Scientist: The target is a DUF7667 family protein from Brevibacillus borstelensis, with this sequence: MPVVENRLLELVGFMLKRQLTHDEWRELKHCHTALVNKQWKLNCLLTMSQLAHISEDVEWQHDICREIDKLTLY

The starting minibinder is: DEESEEEERRRKRRRFIRRVVMEVMDIMGRAVARVKEEATDDEEDIEELVEEIVKEADEILEEDEMEDIREVFIEEVKFMIRHFLLL

In silico complex, binder last:
Amino acid sequence: MPVVENRLLELVGFMLKRQLTHDEWRELKHCHTALVNKQWKLNCLLTMSQLAHISEDVEWQHDICREIDKLTLY
Amino acid sequence: DEESEEEERRRKRRRFIRRVVMEVMDIMGRAVARVKEEATDDEEDIEELVEEIVKEADEILEEDEMEDIREVFIEEVKFMIRHFLLL
């Protein structure tokens, strides 16, 4: 879902114009953490995809593609 | 039959590789998180972390017949450590 990405962009937009409130800073940190965690999971899947390719395991390659699709939302 | 046995060997290899990779990724993730909490920018500390994790991954991979994937996986580990310390 793009909710976290949209909120992060909104908070950065505020920061370019003014100081963020304490609660807004907490929200920004939470959004950042969520996106870093999502990117970590994605990179793990991409690594697995490389290994599945080298192993010539087509079924595994397809399974990984499905997991990537779920993670990237569209 | 032979096709069924080969599929089972492939699935066993897949499960083993997945387990090893996930173990290393988990170790790496915890180490990266620890370094980020300590807020160190020291390049020597970063390289020491990379060497430690790579050595651990190498030992796990060396004990198994995973030579065909070893180099690719190790390079990905190095990349992820360095990249995610910046995030």

Colleague: All structures and binding effects here are computed, and none has been checked by experiment.

Scientist: What happens on changing the binder's phenylalanine 84 to histidine?

Colleague: Predicted affinity is far lower. Phe84, on the binder's third helix, lies against the target's Val36, Gln39, Trp40 and Asn43. Histidine keeps Gln39 and Trp40 and hydrogen-bonds to Asn43, but loses Val36. A smaller, more polar ring probably covers this partly greasy patch less well. The starting design remains the parent.

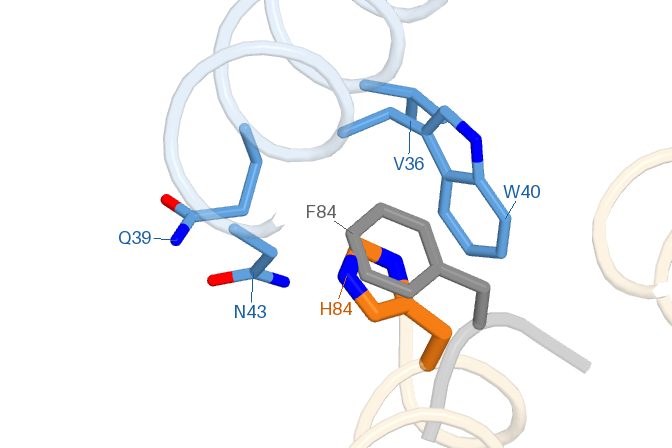
Phenylalanine 84 to histidine beside Val36, Gln39, Trp40 and Asn43, with the old side chain gray, the new one orange and target residues blue. Each close-up shows one of several predicted models, with close polar atoms joined by dashes; the discussion ignores those that don't recur across predictions.

Scientist: And valine 21 to threonine, on the first helix?

Colleague: That mutant scores far below the parent. Val21 rests on the target's Met48, while threonine also reaches Leu51 and Trp60, putting a hydroxyl in largely nonpolar surroundings, which is probably costly. The binder's Arg18 gains a salt bridge to the target's Asp63, but its Arg14 loses the one to Glu59, and both Arg14 and Ile17 come away from Trp60.

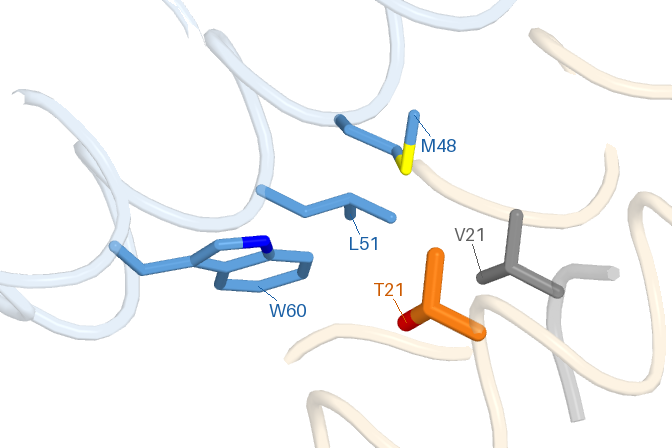
Valine 21 to threonine, with the target's Met48, Leu51 and Trp60.

Scientist: How about methionine 80 to leucine?

Colleague: Computed binding goes down, so methionine stays. Both side chains meet the target's Trp40 and Asn43 from the third helix, so the contacts don't explain the drop. Perhaps the flexible, unbranched methionine fits the space better.

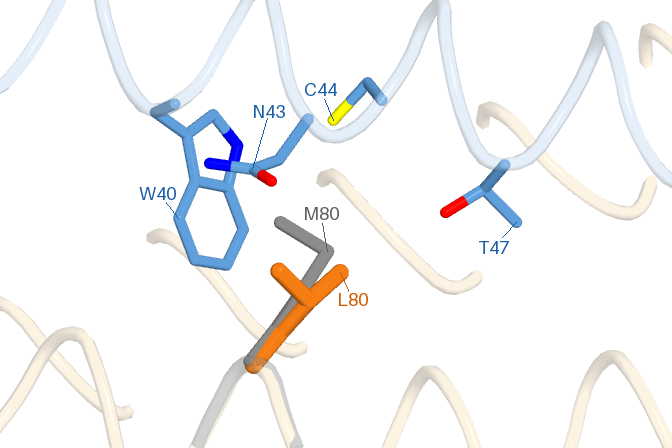
Methionine 80 to leucine, with the target's Trp40, Asn43, Cys44 and Thr47.

Scientist: What does methionine 28 to isoleucine do?

Colleague: It outperforms the parent in silico and becomes the new parent. Either residue sits on the first helix against the target's Trp40, and the mutant adds a contact between the binder's Ile17 and the target's Leu51. The compact, stiffer isoleucine may let that helix settle more snugly.

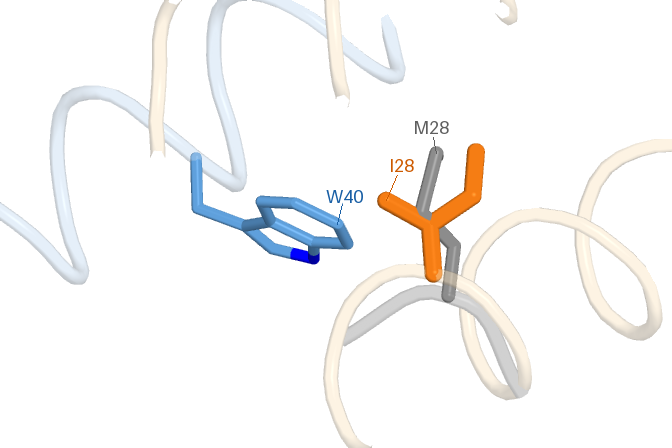
Methionine 28 to isoleucine, next to the target's Trp40.

Scientist: Staying at that position, what about isoleucine 28 to tyrosine?

Colleague: It ranks far lower, and we keep isoleucine. Ile28 leans on the target's Trp40, but the tyrosine mutant has no reliably modelled binding arrangement, so its contacts are unknown. I suspect the site suits a compact nonpolar group and cannot take a bulky ring with a hydroxyl.

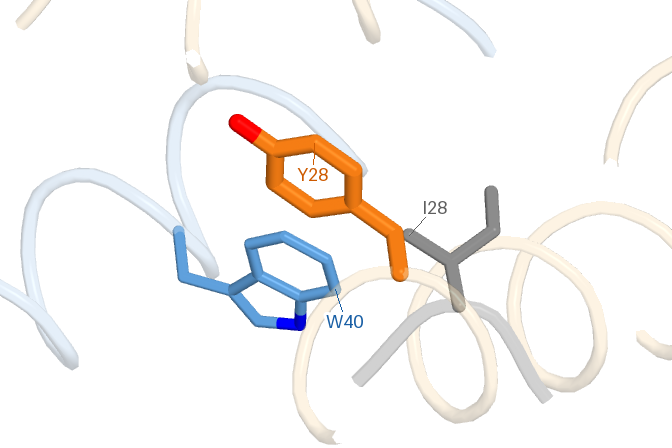
Isoleucine 28 to tyrosine, with the target's Trp40.

Scientist: What follows from arginine 14 to aspartate?

Colleague: Computed binding goes down sharply. From the first helix, Arg14 forms salt bridges with the target's Asp57 and Glu59 and lies along Trp60. The mutant's placement is too uncertain to interpret, but aspartate would remove the positive charge and bring a negative one toward those acids.

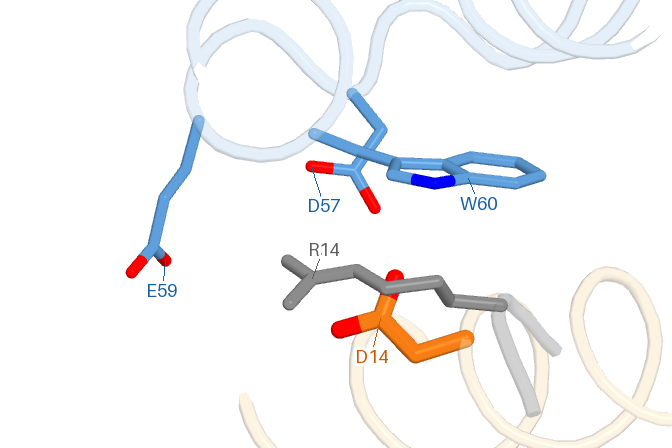
Arginine 14 to aspartate, overlaid on the parent's pose, with the target's Asp57, Glu59 and Trp60.

Scientist: And arginine 14 to tyrosine?

Colleague: Its predicted affinity is also far lower. Tyrosine touches the target's Ser55 and Asp57, but the salt bridges and the Trp60 contact disappear. The binder's Arg10, Arg13 and Ile17 lose contacts too, and gains at its Val21, Met80 and Leu87 don't compensate. Both replacements suggest that the positive charge matters, and Arg14 stays.

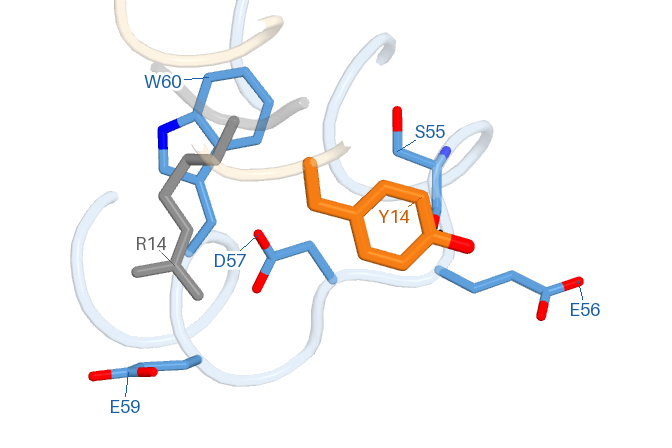
Arginine 14 to tyrosine, with the target's Ser55, Glu56, Asp57, Glu59 and Trp60.

Scientist: One helical turn along, how does arginine 18 to glycine fare?

Colleague: It underperforms the parent in silico. Arg18 lays its long side chain against the target's Met48, which glycine hardly reaches, and the hydrogen bond from the binder's Glu76 to the target's Gln50 is lost. Glycine also tends to destabilize helices, which may contribute.

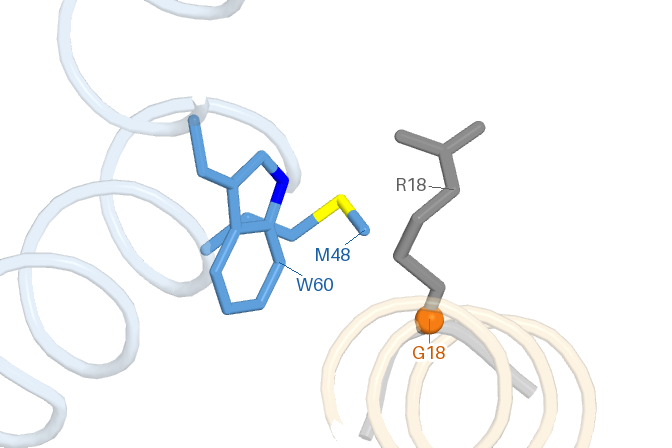
Arginine 18 to glycine, with the target's Met48 and Trp60.

Scientist: What about glutamate 76 to asparagine, on the third helix?

Colleague: Predicted affinity is higher, and this becomes the parent, carrying Ile28 with it. Glu76 touches the target's Thr47 and Gln50 but hydrogen-bonds only to Gln50. Asparagine bonds to both while still resting against Thr47. A short, neutral amide that can donate and accept hydrogen bonds seems well suited to these uncharged polar partners. Further along, the binder's His83 gains a hydrogen bond to the target's Gln39, and its Leu87 meets Val36.

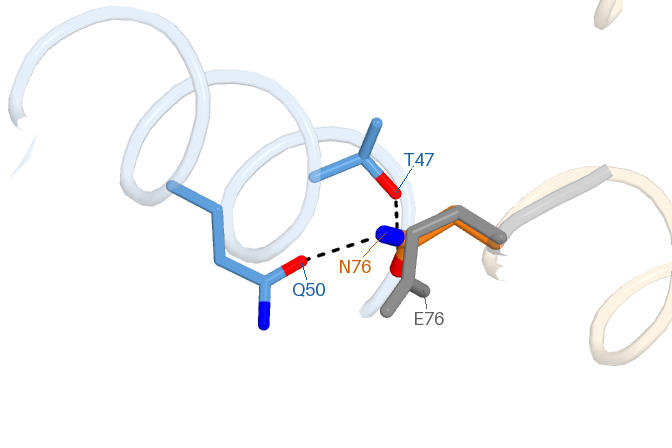
Glutamate 76 to asparagine, with the target's Thr47 and Gln50.

Scientist: Does methionine 22 to asparagine change anything?

Colleague: Computed binding is about the same, so the parent stands. By now Met22, on the first helix, only grazes the target's Met48, and asparagine does likewise. The position seems peripheral enough to tolerate a polar residue.

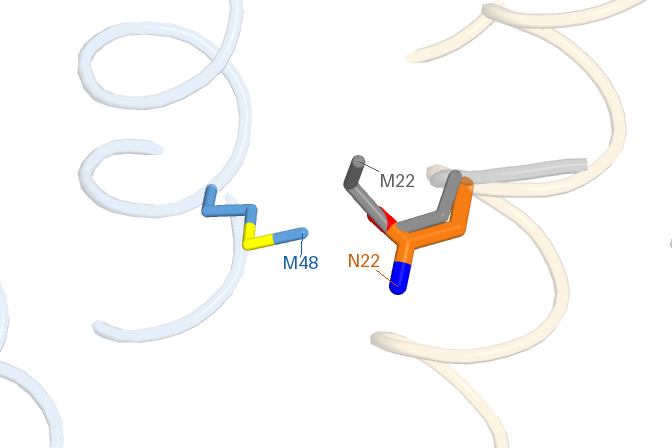
Methionine 22 to asparagine, near the target's Met48.

Scientist: And methionine 80 to phenylalanine?

Colleague: The mutant ranks lower. The ring keeps the target's Asn43 but loses Trp40. The binder's Met25 shifts from the target's Thr47 to Trp40, and its His83 no longer bonds to Gln39. As with leucine, a less adaptable shape may be the problem, since all these side chains are hydrophobic.

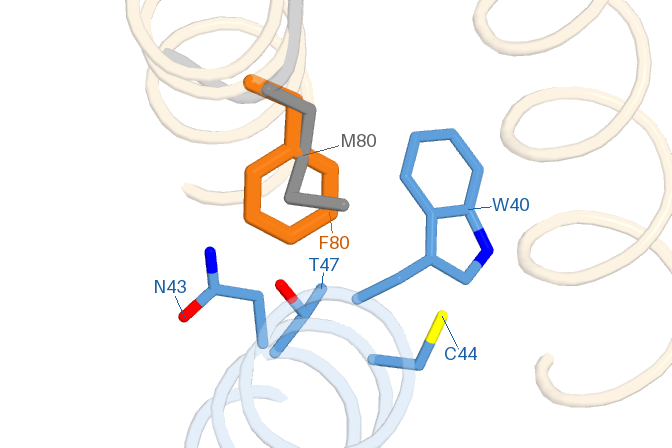
Methionine 80 to phenylalanine, with the target's Trp40, Asn43, Cys44 and Thr47.

Scientist: How does arginine 10 to lysine compare?

Colleague: It scores about level with the parent, and we keep arginine. Arg10, early in the first helix, rests against the target's Asp57, whereas lysine just brushes Glu56 and Asp57. Close contact here appears dispensable, at least while a positive charge remains near those acids.

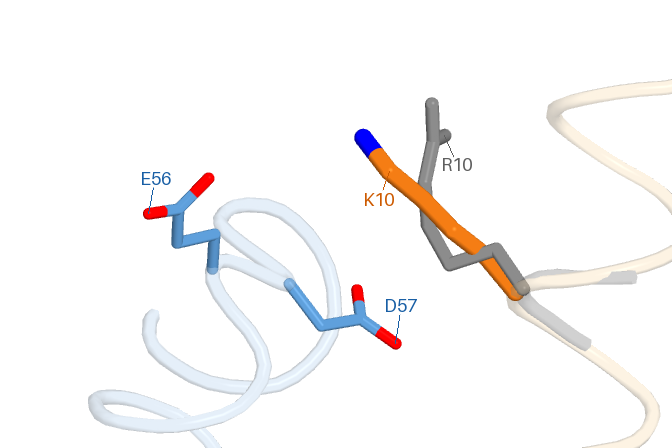
Arginine 10 to lysine, with the target's Glu56 and Asp57.

Scientist: What is the effect of histidine 83 to glutamine?

Colleague: Computed binding goes down. His83, near the end of the third helix, hydrogen-bonds to the target's Gln39. Glutamine bonds to Asn43 instead, and the binder's Leu87 loses the target's Val36. Histidine may hold this end of the binder in a more favorable position, so it stays.

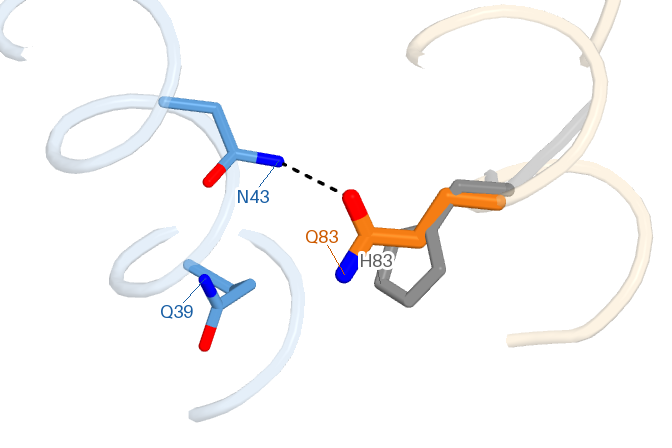
Histidine 83 to glutamine, with the target's Gln39 and Asn43.

Scientist: What about glutamate 7 to leucine?

Colleague: Predicted affinity is essentially unchanged, and so is the parent. Glu7, on the first helix, sits near the like-charged Glu59 of the target, while leucine makes no consistent contact. Any repulsion is probably weak at this edge, where water can screen it.

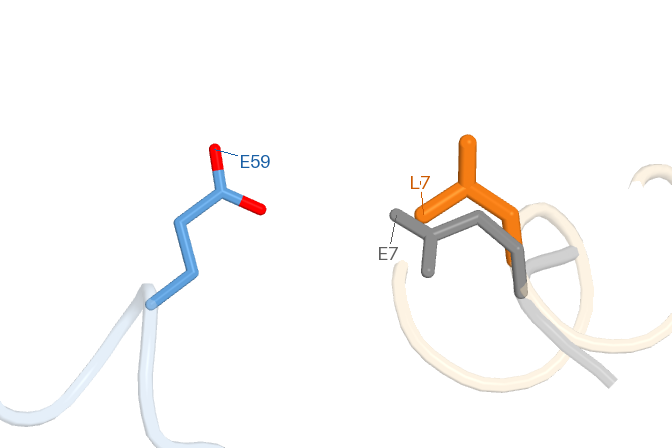
Glutamate 7 to leucine, near the target's Glu59.

Scientist: And phenylalanine 79 to threonine?

Colleague: That scores below the parent. Phe79, on the third helix, only skims the target's Asn43, and threonine has no stable contact. So small a difference hardly explains the result. The ring may support neighboring binder residues, or threonine may suit the helix less well.

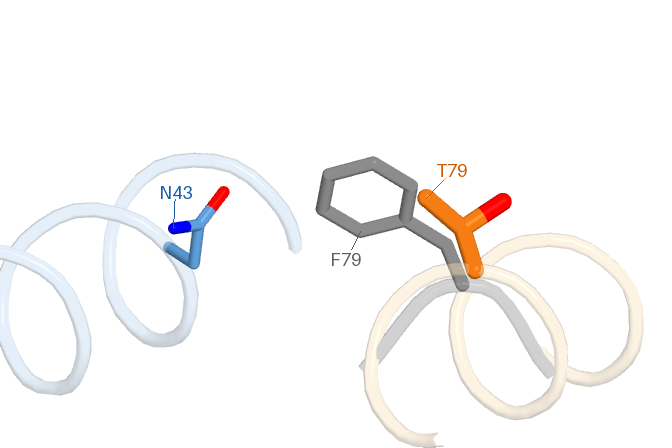
Phenylalanine 79 to threonine, near the target's Asn43.

Scientist: How does isoleucine 69 to methionine do?

Colleague: It ranks about the same, so isoleucine stays. Both cover the target's Leu51 and Ile54 from the third helix. The binder's Arg13 loses its hydrogen bond to the target's Ser55, and its Val72 leaves Leu51, at no clear net cost. This spot seems to accept either hydrophobic shape.

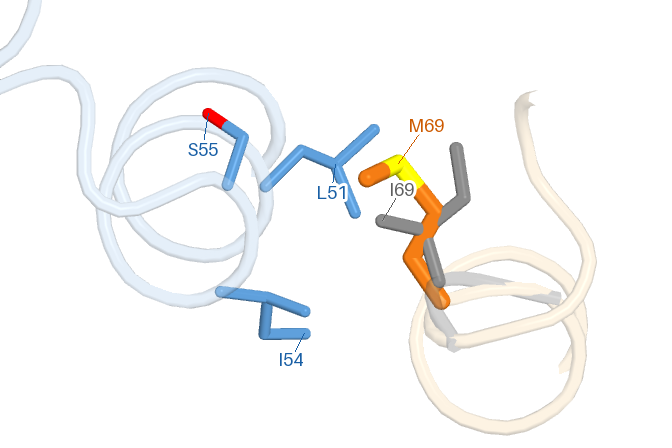
Isoleucine 69 to methionine, with the target's Leu51, Ile54 and Ser55.

Scientist: Which design comes out best overall?

Colleague: The one combining methionine 28 to isoleucine with glutamate 76 to asparagine. Its predicted affinity is higher than the starting design's, and its interface is modelled with confidence. Its sequence is: DEESEEEERRRKRRRFIRRVVMEVMDIIGRAVARVKEEATDDEEDIEELVEEIVKEADEILEEDEMEDIREVFIENVKFMIRHFLLL

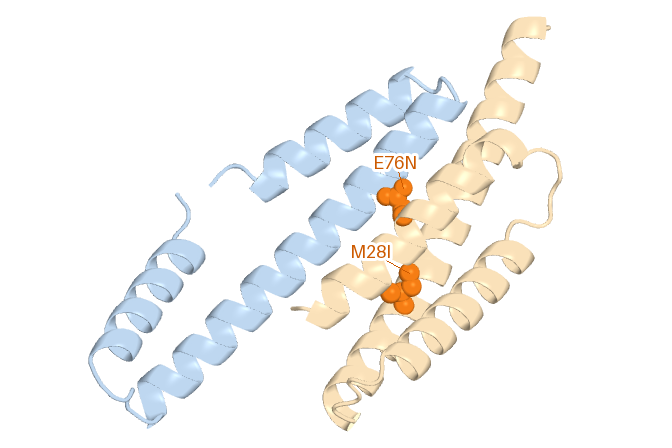
The whole final complex, with the target pale blue, the binder pale orange and side chains that differ from the start as orange spheres.

Scientist: So what does this target want from a binder?

Colleague: The predictions favor nonpolar coverage from the binder's first and third helices. Around the target's Trp40, that means compact isoleucine at binder position 28, flexible methionine at 80 and phenylalanine at 84. The binder's Ile17 and Val21 cover the target's Met48, Leu51 and Trp60 between them, while isoleucine or methionine at 69 serves Leu51 and Ile54.

They also favor well-placed polar groups on the binder: Arg14 for the target's Asp57 and Glu59, Asn76 for Thr47 and Gln50, and His83 for Gln39. The binder's Arg18 and Phe79 are worth keeping, whereas positions 7, 10 and 22 tolerate the substitutions tried. By these predictions, the things to avoid are added polarity at 21 or 84, a bulky ring at 28, leucine or phenylalanine at 80, glycine at 18 and loss of the positive charge at 14.